Engineer: What is the starting design, and how does it sit on its target?

The target, an HPF/RaiA family ribosome-associated protein from Sphingobacteriaceae: MKIITLHSPIHIHELFNILQHKLNALFQERRQVDINFTISGHNDVIEISQHDLYDGVLFKLEIVGQELHITRNEHYVDDVNSLTVESILNDLFADVAGKRGTDLVQEG

The starting antibody Fv: VH: QVQLVQSGAEVKKPGASVKVSCKAFGYTFTSPAIHWVRQAPGQGLEWVGWISLSGGVTNYAQKFQGRVTMTRDTSISTAYMELSRLRSDDTAVYYCARVNGKTEALDIWGQGTMVTVSS VL: DIQMTQSPSSVSASVGDRVTIACRASESVLNLVNWYQQRPGKAPQLLIYAASKLASGVPSRFSGSGSGTDFTLTINSLQPEDFATYYCQQYLDSPWTFGGGTKLEIK

Modelled complex:
């Protein structure tokens, strides 16, 4: 799980709109395959999946207090497409957090 | 049968342009991307670029940037590659190929289009 | 750009032989290597994807292995139809790049 400390408040629907507009376009810029990820939101949780290629959810995003929590599917940590999505999430949310570099390490 | 059929051979002078077509048969032309790969006579394979068929997103090898344009017309299941300001070292067979979204490999290739550039 | 270096550039072999073709990437490409077969005058055909997985319809005498920078294609018990040129290709990063090819000739 990666935790990003927010510099200012952001609503989950703003993150959803960012992902809906940018994730798949940015993915196609970085990977020369025509893969499109499904972004779903319910309550305060955003889930990223691709059920033709991966079992379950690849990434879960939620806001807990002043923190953005990003949980990756550990079954796919070596998958290049999962790594590419993770890189895109880091880039997109560096601006939201107002920070650069890695805050904390996952491990799961 | 899934296949890609390309337009016929072209002979061009240096400085001209060429537009090669690639028509798909036997599958839905909305998911797979089309890649373009060329092969000069007696030489190896060289990636030119790709176009996503769902969104029209393109990416080109830097050596072709500014000279190549890839387009598609999904209503007639056809992709195009246009190469401008041709030089003698652009003489090659130009292939279109489908990338498979599951394998991420070029699993179906067109027959190739010979483009000859000579003075 | 990631360079793919194939060796040897040509191999002379007999039917029934075991042939191994090497491909080296200039930096790690994980397992993101495809192999193609090209018969004279024909378009390339996919043999192997993800370094080691056989494409549909490819005979089991073909196998691929490797990860990182070093990859091999092996043909066990060479058949007459296997005389062709073989290319490795990385798809980690744009531009996609191919090895220089290995021409397999009948002895």
């Amino acid at each position: 799980m990666k935790i990003i400390t927010l510099h200012s408040p952001i609503h989950i629907h703003e993150l959803f709109n960012i992902l809906q507009h940018k994730l798949n376009a940015l993915f196609q810029e970085r990977r020369q395959v025509d893969i499109n990820f499904t972004i779903s939101g319910h309550n305060d949780v955003i889930e990223i999946s691709q059920h033709d290629l991966y079992d379950g959810v690849l990434f879960k995003l939620e806001i807990v207090g002043q923190e953005l929590h990003i949980t990756r599917n550990e079954h796919y940590v070596d998958d290049v497409n999962s790594l590419t999505v993770e890189s895109i999430l880091n880039d997109l949310f560096a601006d939201v957090a107002g920070k650069r570099g890695t805050d904390l390490v996952q491990e799961g | 049968q899934v296949q890609l059929v390309q337009s016929g051979a072209e002979v061009k002078k240096p400085g001209a342009s060429v537009k090669v077509s690639c028509k798909a048969f036997g599958y839905t032309f909305t998911s797979p991307a089309i890649h373009w790969v060329r092969q000069a006579p007696g030489q190896g394979l060289e990636w030119v670029g790709w176009i996503s068929l769902s969104g029209g997103v393109t990416n080109y090898a830097q050596k072709f940037q500014g000279r190549v344009t890839m387009t598609r017309d999904t209503s007639i299941s056809t992709a195009y590659m246009e190469l401008s300001r041709l030089r003698s070292d652009d003489t090659a067979v130009y292939y279109c190929a489908r990338v498979n979204g599951k394998t991420e490999a070029l699993d179906i290739w067109g027959q190739g289009t010979m483009v000859t550039v000579s003075s | 750009d990631i360079q793919m270096t194939q060796s040897p550039s040509s191999v002379s072999a007999s039917v029934g032989d075991r042939v191994t073709i090497a491909c080296r990437a200039s930096e790690s490409v994980l397992n993101l290597v495809n192999w193609y077969q090209q018969r004279p005058g024909k378009a390339p055909q996919l043999l192997i994807y993800a370094a080691s997985k056989l494409a549909s319809g490819v005979p089991s005498r073909f196998s691929g292995s490797g990860s990182g920078t070093d990859f091999t294609l092996t043909i066990n018990s060479l058949q007459p139809e296997d005389f062709a040129t073989y290319y490795c290709q990385q798809y980690l990063d744009s531009p996609w790049t191919f090895g220089g090819g290995t021409k397999l000739e009948i002895k």

Analyst: It has no reliable placement on the target. None of these binders has been made or assayed; structures and outcomes alike are predictions. Numbering is sequential along each chain. Binder residues carry VH or VL, and unprefixed residues are the target's.

Engineer: Is a trial of VL L30I with VL W96H enhancing, neutral or detrimental for affinity?

Analyst: Detrimental, by prediction, so the start stays. The swaps reshape a CDR-L1 side chain and shrink a CDR-L3 ring, but neither design is placed firmly enough for contacts to explain why.

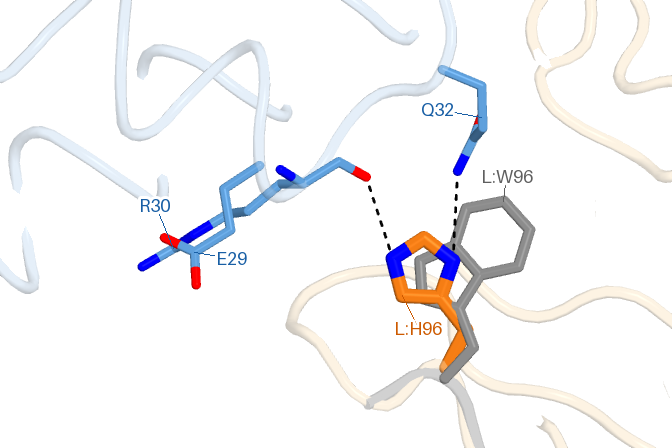
VL W96H near target E29, R30 and Q32, with the old binder laid onto the new pose, the old side chain gray, the new orange and target residues blue. The close-ups each come from a single predicted structure, whose polar contacts are dashed; the description keeps to bonds found in a majority of the models.

Engineer: Would binding be better or worse after VH E104W and VL L92Q?

Analyst: Worse, the predictions say. CDR-H3 trades an acid for a bulky ring and CDR-L3 gains an amide. Placement remains uncertain, and so does the cause.

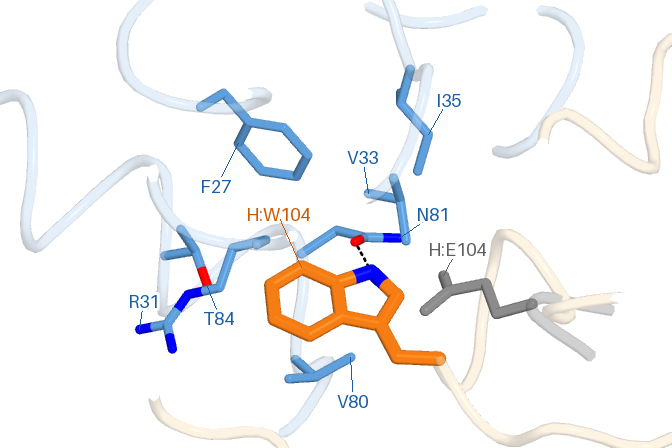
VH E104W near target R31, V33, V80 and N81.

Engineer: Is VH G55L with VH N59K worth pursuing?

Analyst: Yes, predicted binding is far better, making this the best design so far. The Fv now has a credible pose. In CDR-H2, VH L55 lies against helix residues N24, A25 and Q28, while VH K59 only grazes E29 and Q32. Leucine plausibly covers surface that glycine cannot, though the trial doesn't separate the swaps.

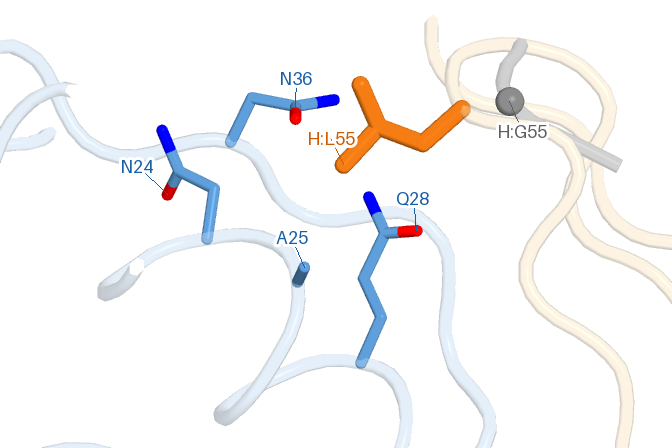
VH G55L near target N24, A25 and Q28.

Engineer: What would you expect from VH V99A and VL W96Y?

Analyst: Expect much weaker binding. Beforehand, VH V99 in CDR-H3 rests on V33, and VL W96 both packs against and hydrogen-bonds to Q32. Smaller side chains may leave gaps there, and no dependable pose remains.

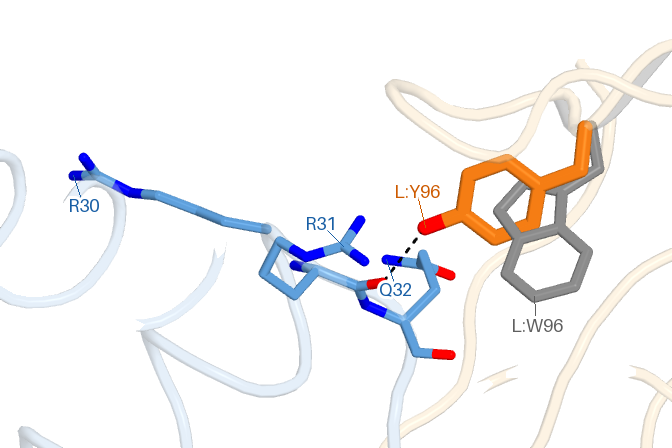
VL W96Y near target R30, R31 and Q32.

Engineer: How would you classify VH P32Y with VL S94A?

Analyst: Enhancing, as modelled, and both carry forward. VH Y32 in CDR-H1 skims D34, as proline does. VL A94 in CDR-L3 sits more snugly against Q32 than serine, which may help, although VH S52 loses its packing against D34, and VH L55 against A25.

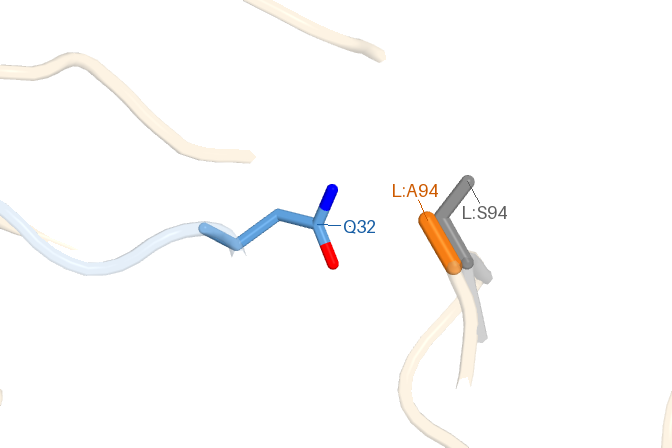
VL S94A near target Q32.

Engineer: Better or worse after VH S54T and VH V99W?

Analyst: Far worse, by prediction, with no trustworthy pose. VH S54 hydrogen-bonds to D34 and N36 in a target loop, and VH V99 meets V33. An added methyl and a large indole could each crowd that loop.

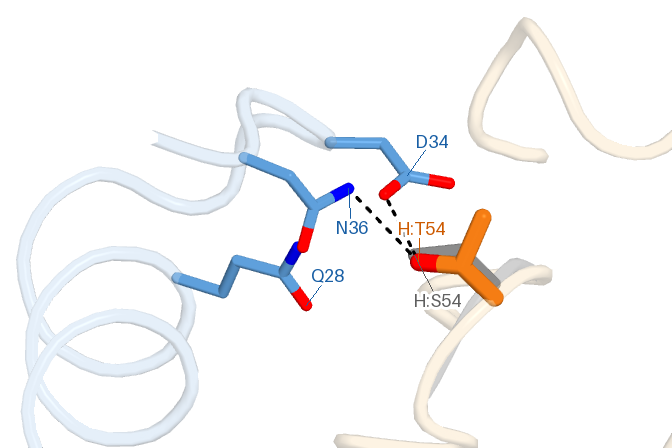
VH S54T near target Q28, D34 and N36.

Engineer: Is VH K59N with VH G101P worth keeping?

Analyst: Yes, it is predicted to bind better and becomes the best design so far. Restoring VH N59 exchanges lysine's hydrogen bond to the E29 backbone for one to Q32. In CDR-H3, VH P101 packs against I35, where glycine merely brushes I35 and L53. Proline may also stiffen the loop, but either swap could be responsible.

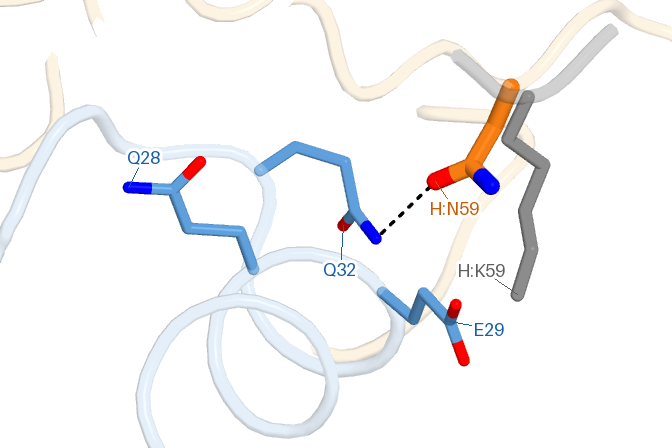
VH K59N near target Q28, E29 and Q32.

Engineer: What should I expect from VH S31G and VH S52K?

Analyst: Expect far weaker binding. VH G31 gives up a faint touch on D34, and VH K52 presses against Q28 and D34 without serine's hydrogen bond to Q28. Although VH W50 gains a bond to Q32, VH S54 loses N36 and VH L55 loses N24, suggesting that the long lysine displaces CDR-H2.

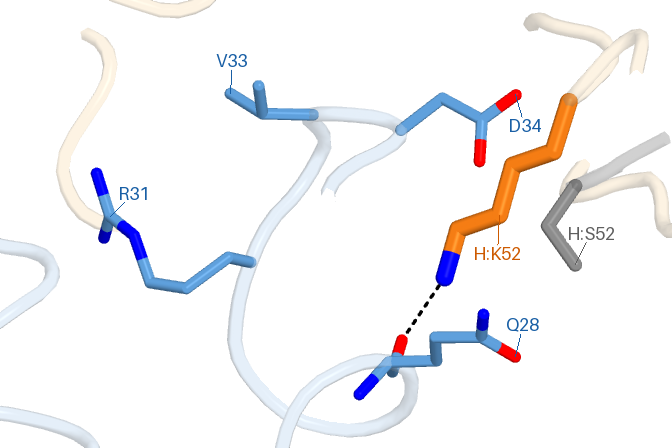
VH S52K near target Q28, V33 and D34.

Engineer: Enhancing, neutral or detrimental: VH S52N with VH S54N?

Analyst: Strongly detrimental, as computed. VH N52 bonds to both Q28 and D34, but VH N54 loses serine's bonds to D34 and N36, and the VH L53 backbone lets go of D34. The amides are polar, yet apparently too long to reproduce this network.

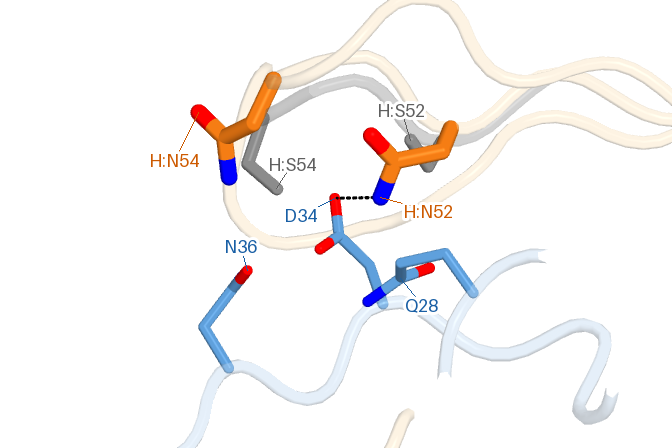
VH S52N and VH S54N near target Q28, D34 and N36.

Engineer: Would VH L53R, VH V99N and VH N100R bind better or worse?

Analyst: Far worse is the prediction, and the pose becomes uncertain. Before the swaps, VH L53 bonds to D34 through its backbone and VH N100 has no stable partner. Asparagine probably suits hydrophobic V33 poorly, though the arginines may contribute.

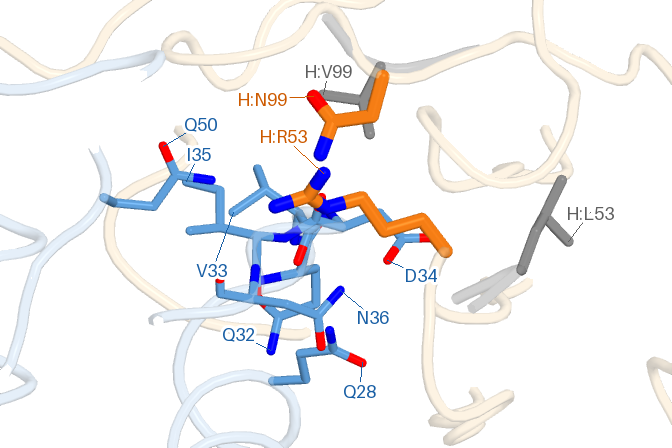
VH L53R and VH V99N near target V33 and D34, with the variant laid onto the earlier design's pose.

Engineer: Is the trial of VH S31Y, VH H35Y and VL D93S worth pursuing?

Analyst: No, modelled binding is much worse. VH Y31 still only skims D34, and VL S93 loses a marginal contact with Q32. In CDR-H1, VH Y35 keeps histidine's packing and bond to the Q32 backbone and adds another bond, but VL W96 loses its own bond to Q32. The larger ring may disturb their shared site.

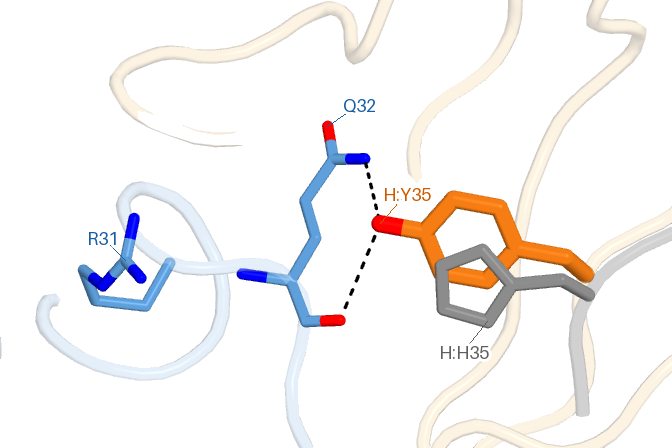
VH H35Y near target R31 and Q32.

Engineer: What would happen with VH S52T and VH V99I?

Analyst: Expect much weaker binding. Threonine keeps the Q28 bond and adds packing, and isoleucine still meets V33. However, VH W50 loses V33, while VH N59 and VL A94 lose their holds on Q32. Even one extra carbon at each site seems to shift the neighbours.

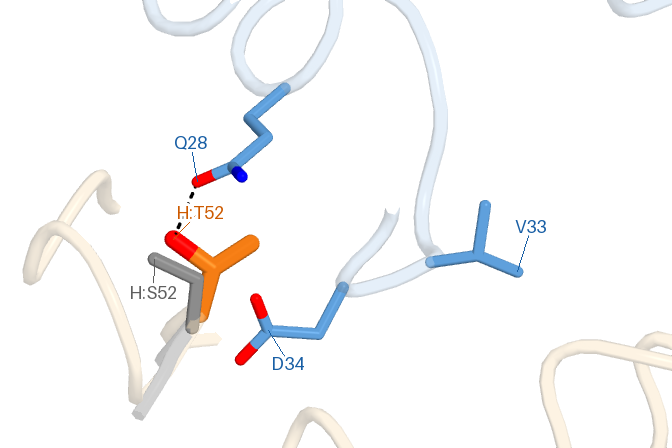
VH S52T near target Q28, V33 and D34.

Engineer: How do you classify VH T30K, VL L92W and VL W96S?

Analyst: Detrimental, in the predictions. VH K30, like threonine, hardly reaches D34. VL W92 retains the backbone bond to R31 and adds packing against V80. VL S96, though, loses tryptophan's bond and packing at Q32, which may outweigh that gain.

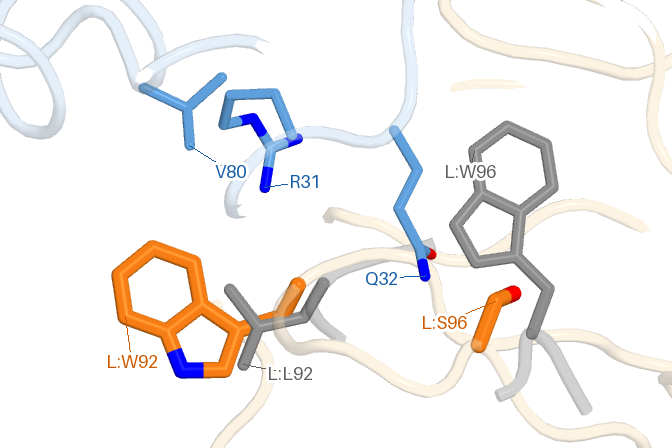
VL L92W and VL W96S near target R31, Q32 and V80.

Engineer: Better or worse with VH S54I and VL Y91F?

Analyst: Worse, as modelled. VL F91 keeps its backbone bond to R31, which needs no hydroxyl. VH I54 loses the bonds to D34 and N36, the likelier cause, and VH P101 comes off I35.

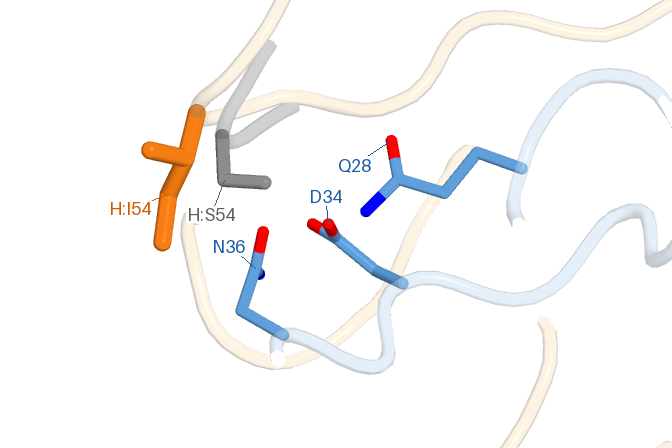
VH S54I near target Q28, D34 and N36.

Engineer: Are VH A33K, VH W50P and VH S52Y worth taking further?

Analyst: No, predicted binding is far worse, with no settled pose. VH A33 against D34 and VH S52 bonded to Q28 both give way to bulky residues. Proline also removes the CDR-H2 ring spanning Q28, Q32 and V33. Crowding and lost packing are both plausible.

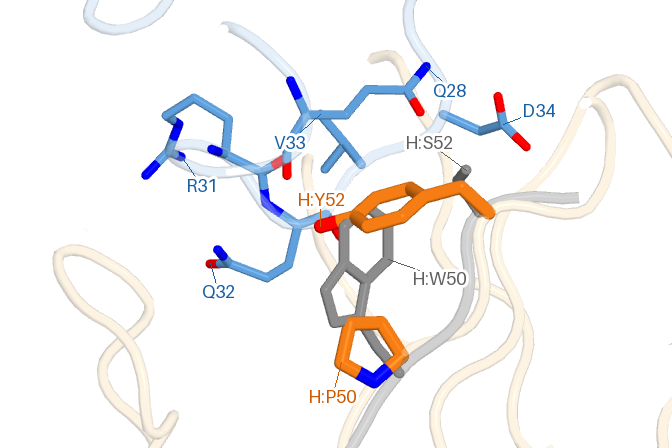
VH W50P and VH S52Y near target Q28, Q32 and V33, with the variant laid onto the earlier design's pose.

Engineer: What do you expect of VH S54D with VH L55Y?

Analyst: Expect weaker binding. VH Y55 adds A25 to leucine's contacts, and VH D54 bonds to Q28 and N36. But VH D54 and VH L53 lose the bonds to D34, perhaps because the two acids repel. New CDR-H1 backbone bonds to D34 apparently don't compensate.

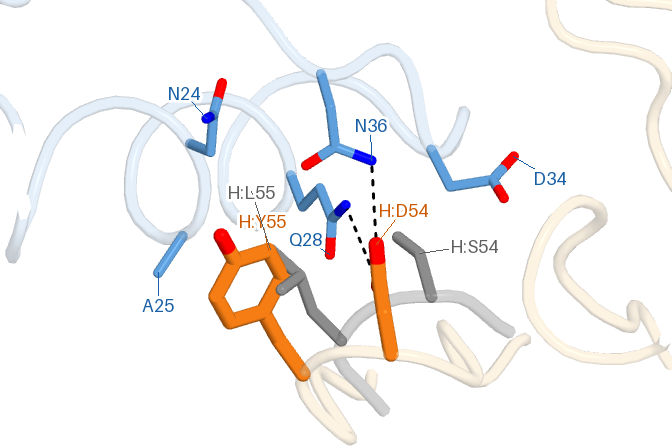
VH S54D and VH L55Y near target N24, A25, Q28, D34 and N36.

Engineer: Is VH E104H with VL A94T enhancing, neutral or detrimental?

Analyst: About neutral, by prediction, so the best design so far stays. VH H104 loses glutamate's salt bridge to R31 but packs against R31 and V80, keeping V33 and the N81 bond. VL T94 still meets Q32. Added packing may offset the lost charge pair.

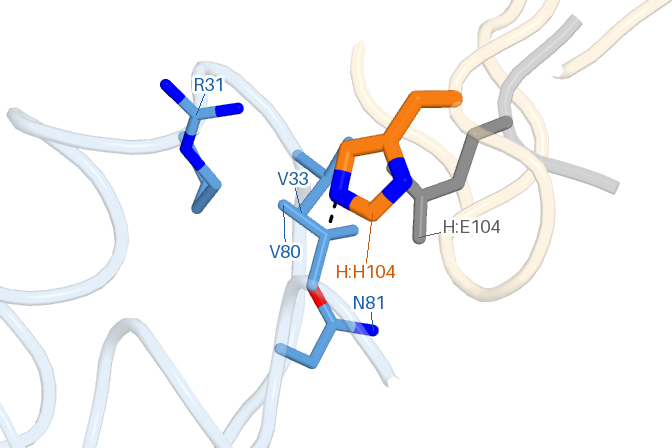
VH E104H near target R31, V33, V80 and N81.

Engineer: Would binding be better or worse after VH A33G, VH L53G and VL A94P?

Analyst: Better, as computed, and all three are kept. VH G33 replaces packing against D34 with a backbone bond, VH G53 preserves its own bond there, and VL P94 stays against Q32. VH S54 gains Q28 and VH N59 gains E29, while VH P101 leaves I35. The glycines may let the loops settle closer, though no swap is tested alone.

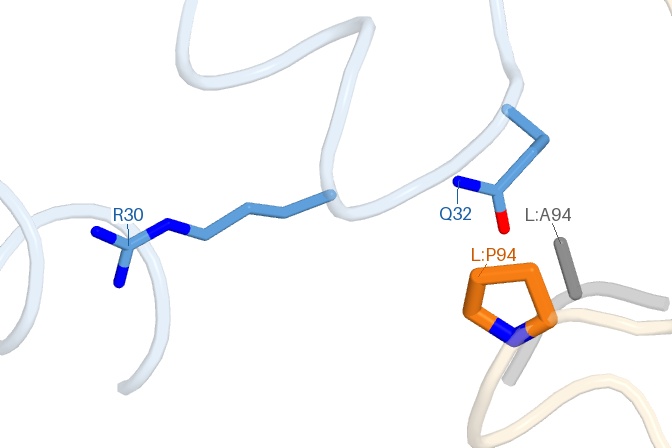
VL A94P near target R30 and Q32.

Engineer: Which design is best overall?

Analyst: That one: VH: QVQLVQSGAEVKKPGASVKVSCKAFGYTFTSYGIHWVRQAPGQGLEWVGWISGSLGVTNYAQKFQGRVTMTRDTSISTAYMELSRLRSDDTAVYYCARVNPKTEALDIWGQGTMVTVSS VL: DIQMTQSPSSVSASVGDRVTIACRASESVLNLVNWYQQRPGKAPQLLIYAASKLASGVPSRFSGSGSGTDFTLTINSLQPEDFATYYCQQYLDPPWTFGGGTKLEIK

It differs from the start by VH P32Y, VH A33G, VH L53G, VH G55L, VH G101P and VL S94P. Its predicted binding is far better, with a confidently modelled interface.

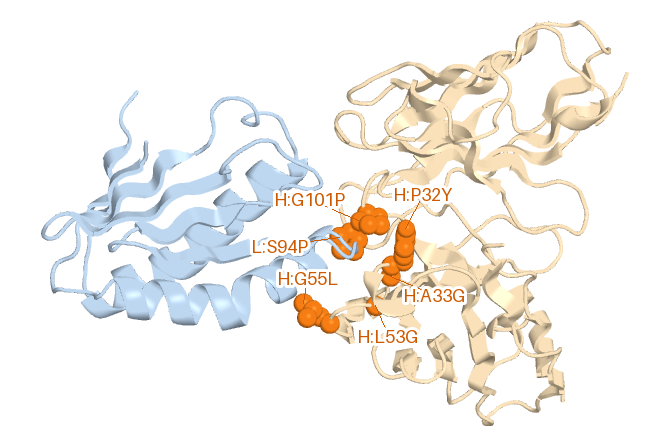
The whole final complex, with the target pale blue, the binder pale orange and side chains that differ from the start as orange spheres.

Engineer: So what does this target want from a binder?

Analyst: The predictions favor a close fit from Q28 to N36. Q32 is held by VH H35, VH W50, VH N59, VL P94 and VL W96, and V33 by the compact, hydrophobic VH V99. Small hydroxyl side chains at VH S52 and VH S54 supply bonds to Q28, D34 and N36, while the backbones of VH G33 and VH G53 also reach D34.

Around that core, they favor hydrophobic VH L55 and VH V57 on the helix, with VL L32 against V80 and VH K102 against L53. R31 takes backbone bonds from VL Y91 and VL L92, plus a salt bridge from VH E104, where histidine also seems tolerated.

They argue against enlarging VH S52 or VH S54, replacing VH V99, or shrinking VL W96. Those swaps always come with others, so individual blame is an inference, but every variant carrying one is predicted to bind worse, even when the chemistry looks conservative.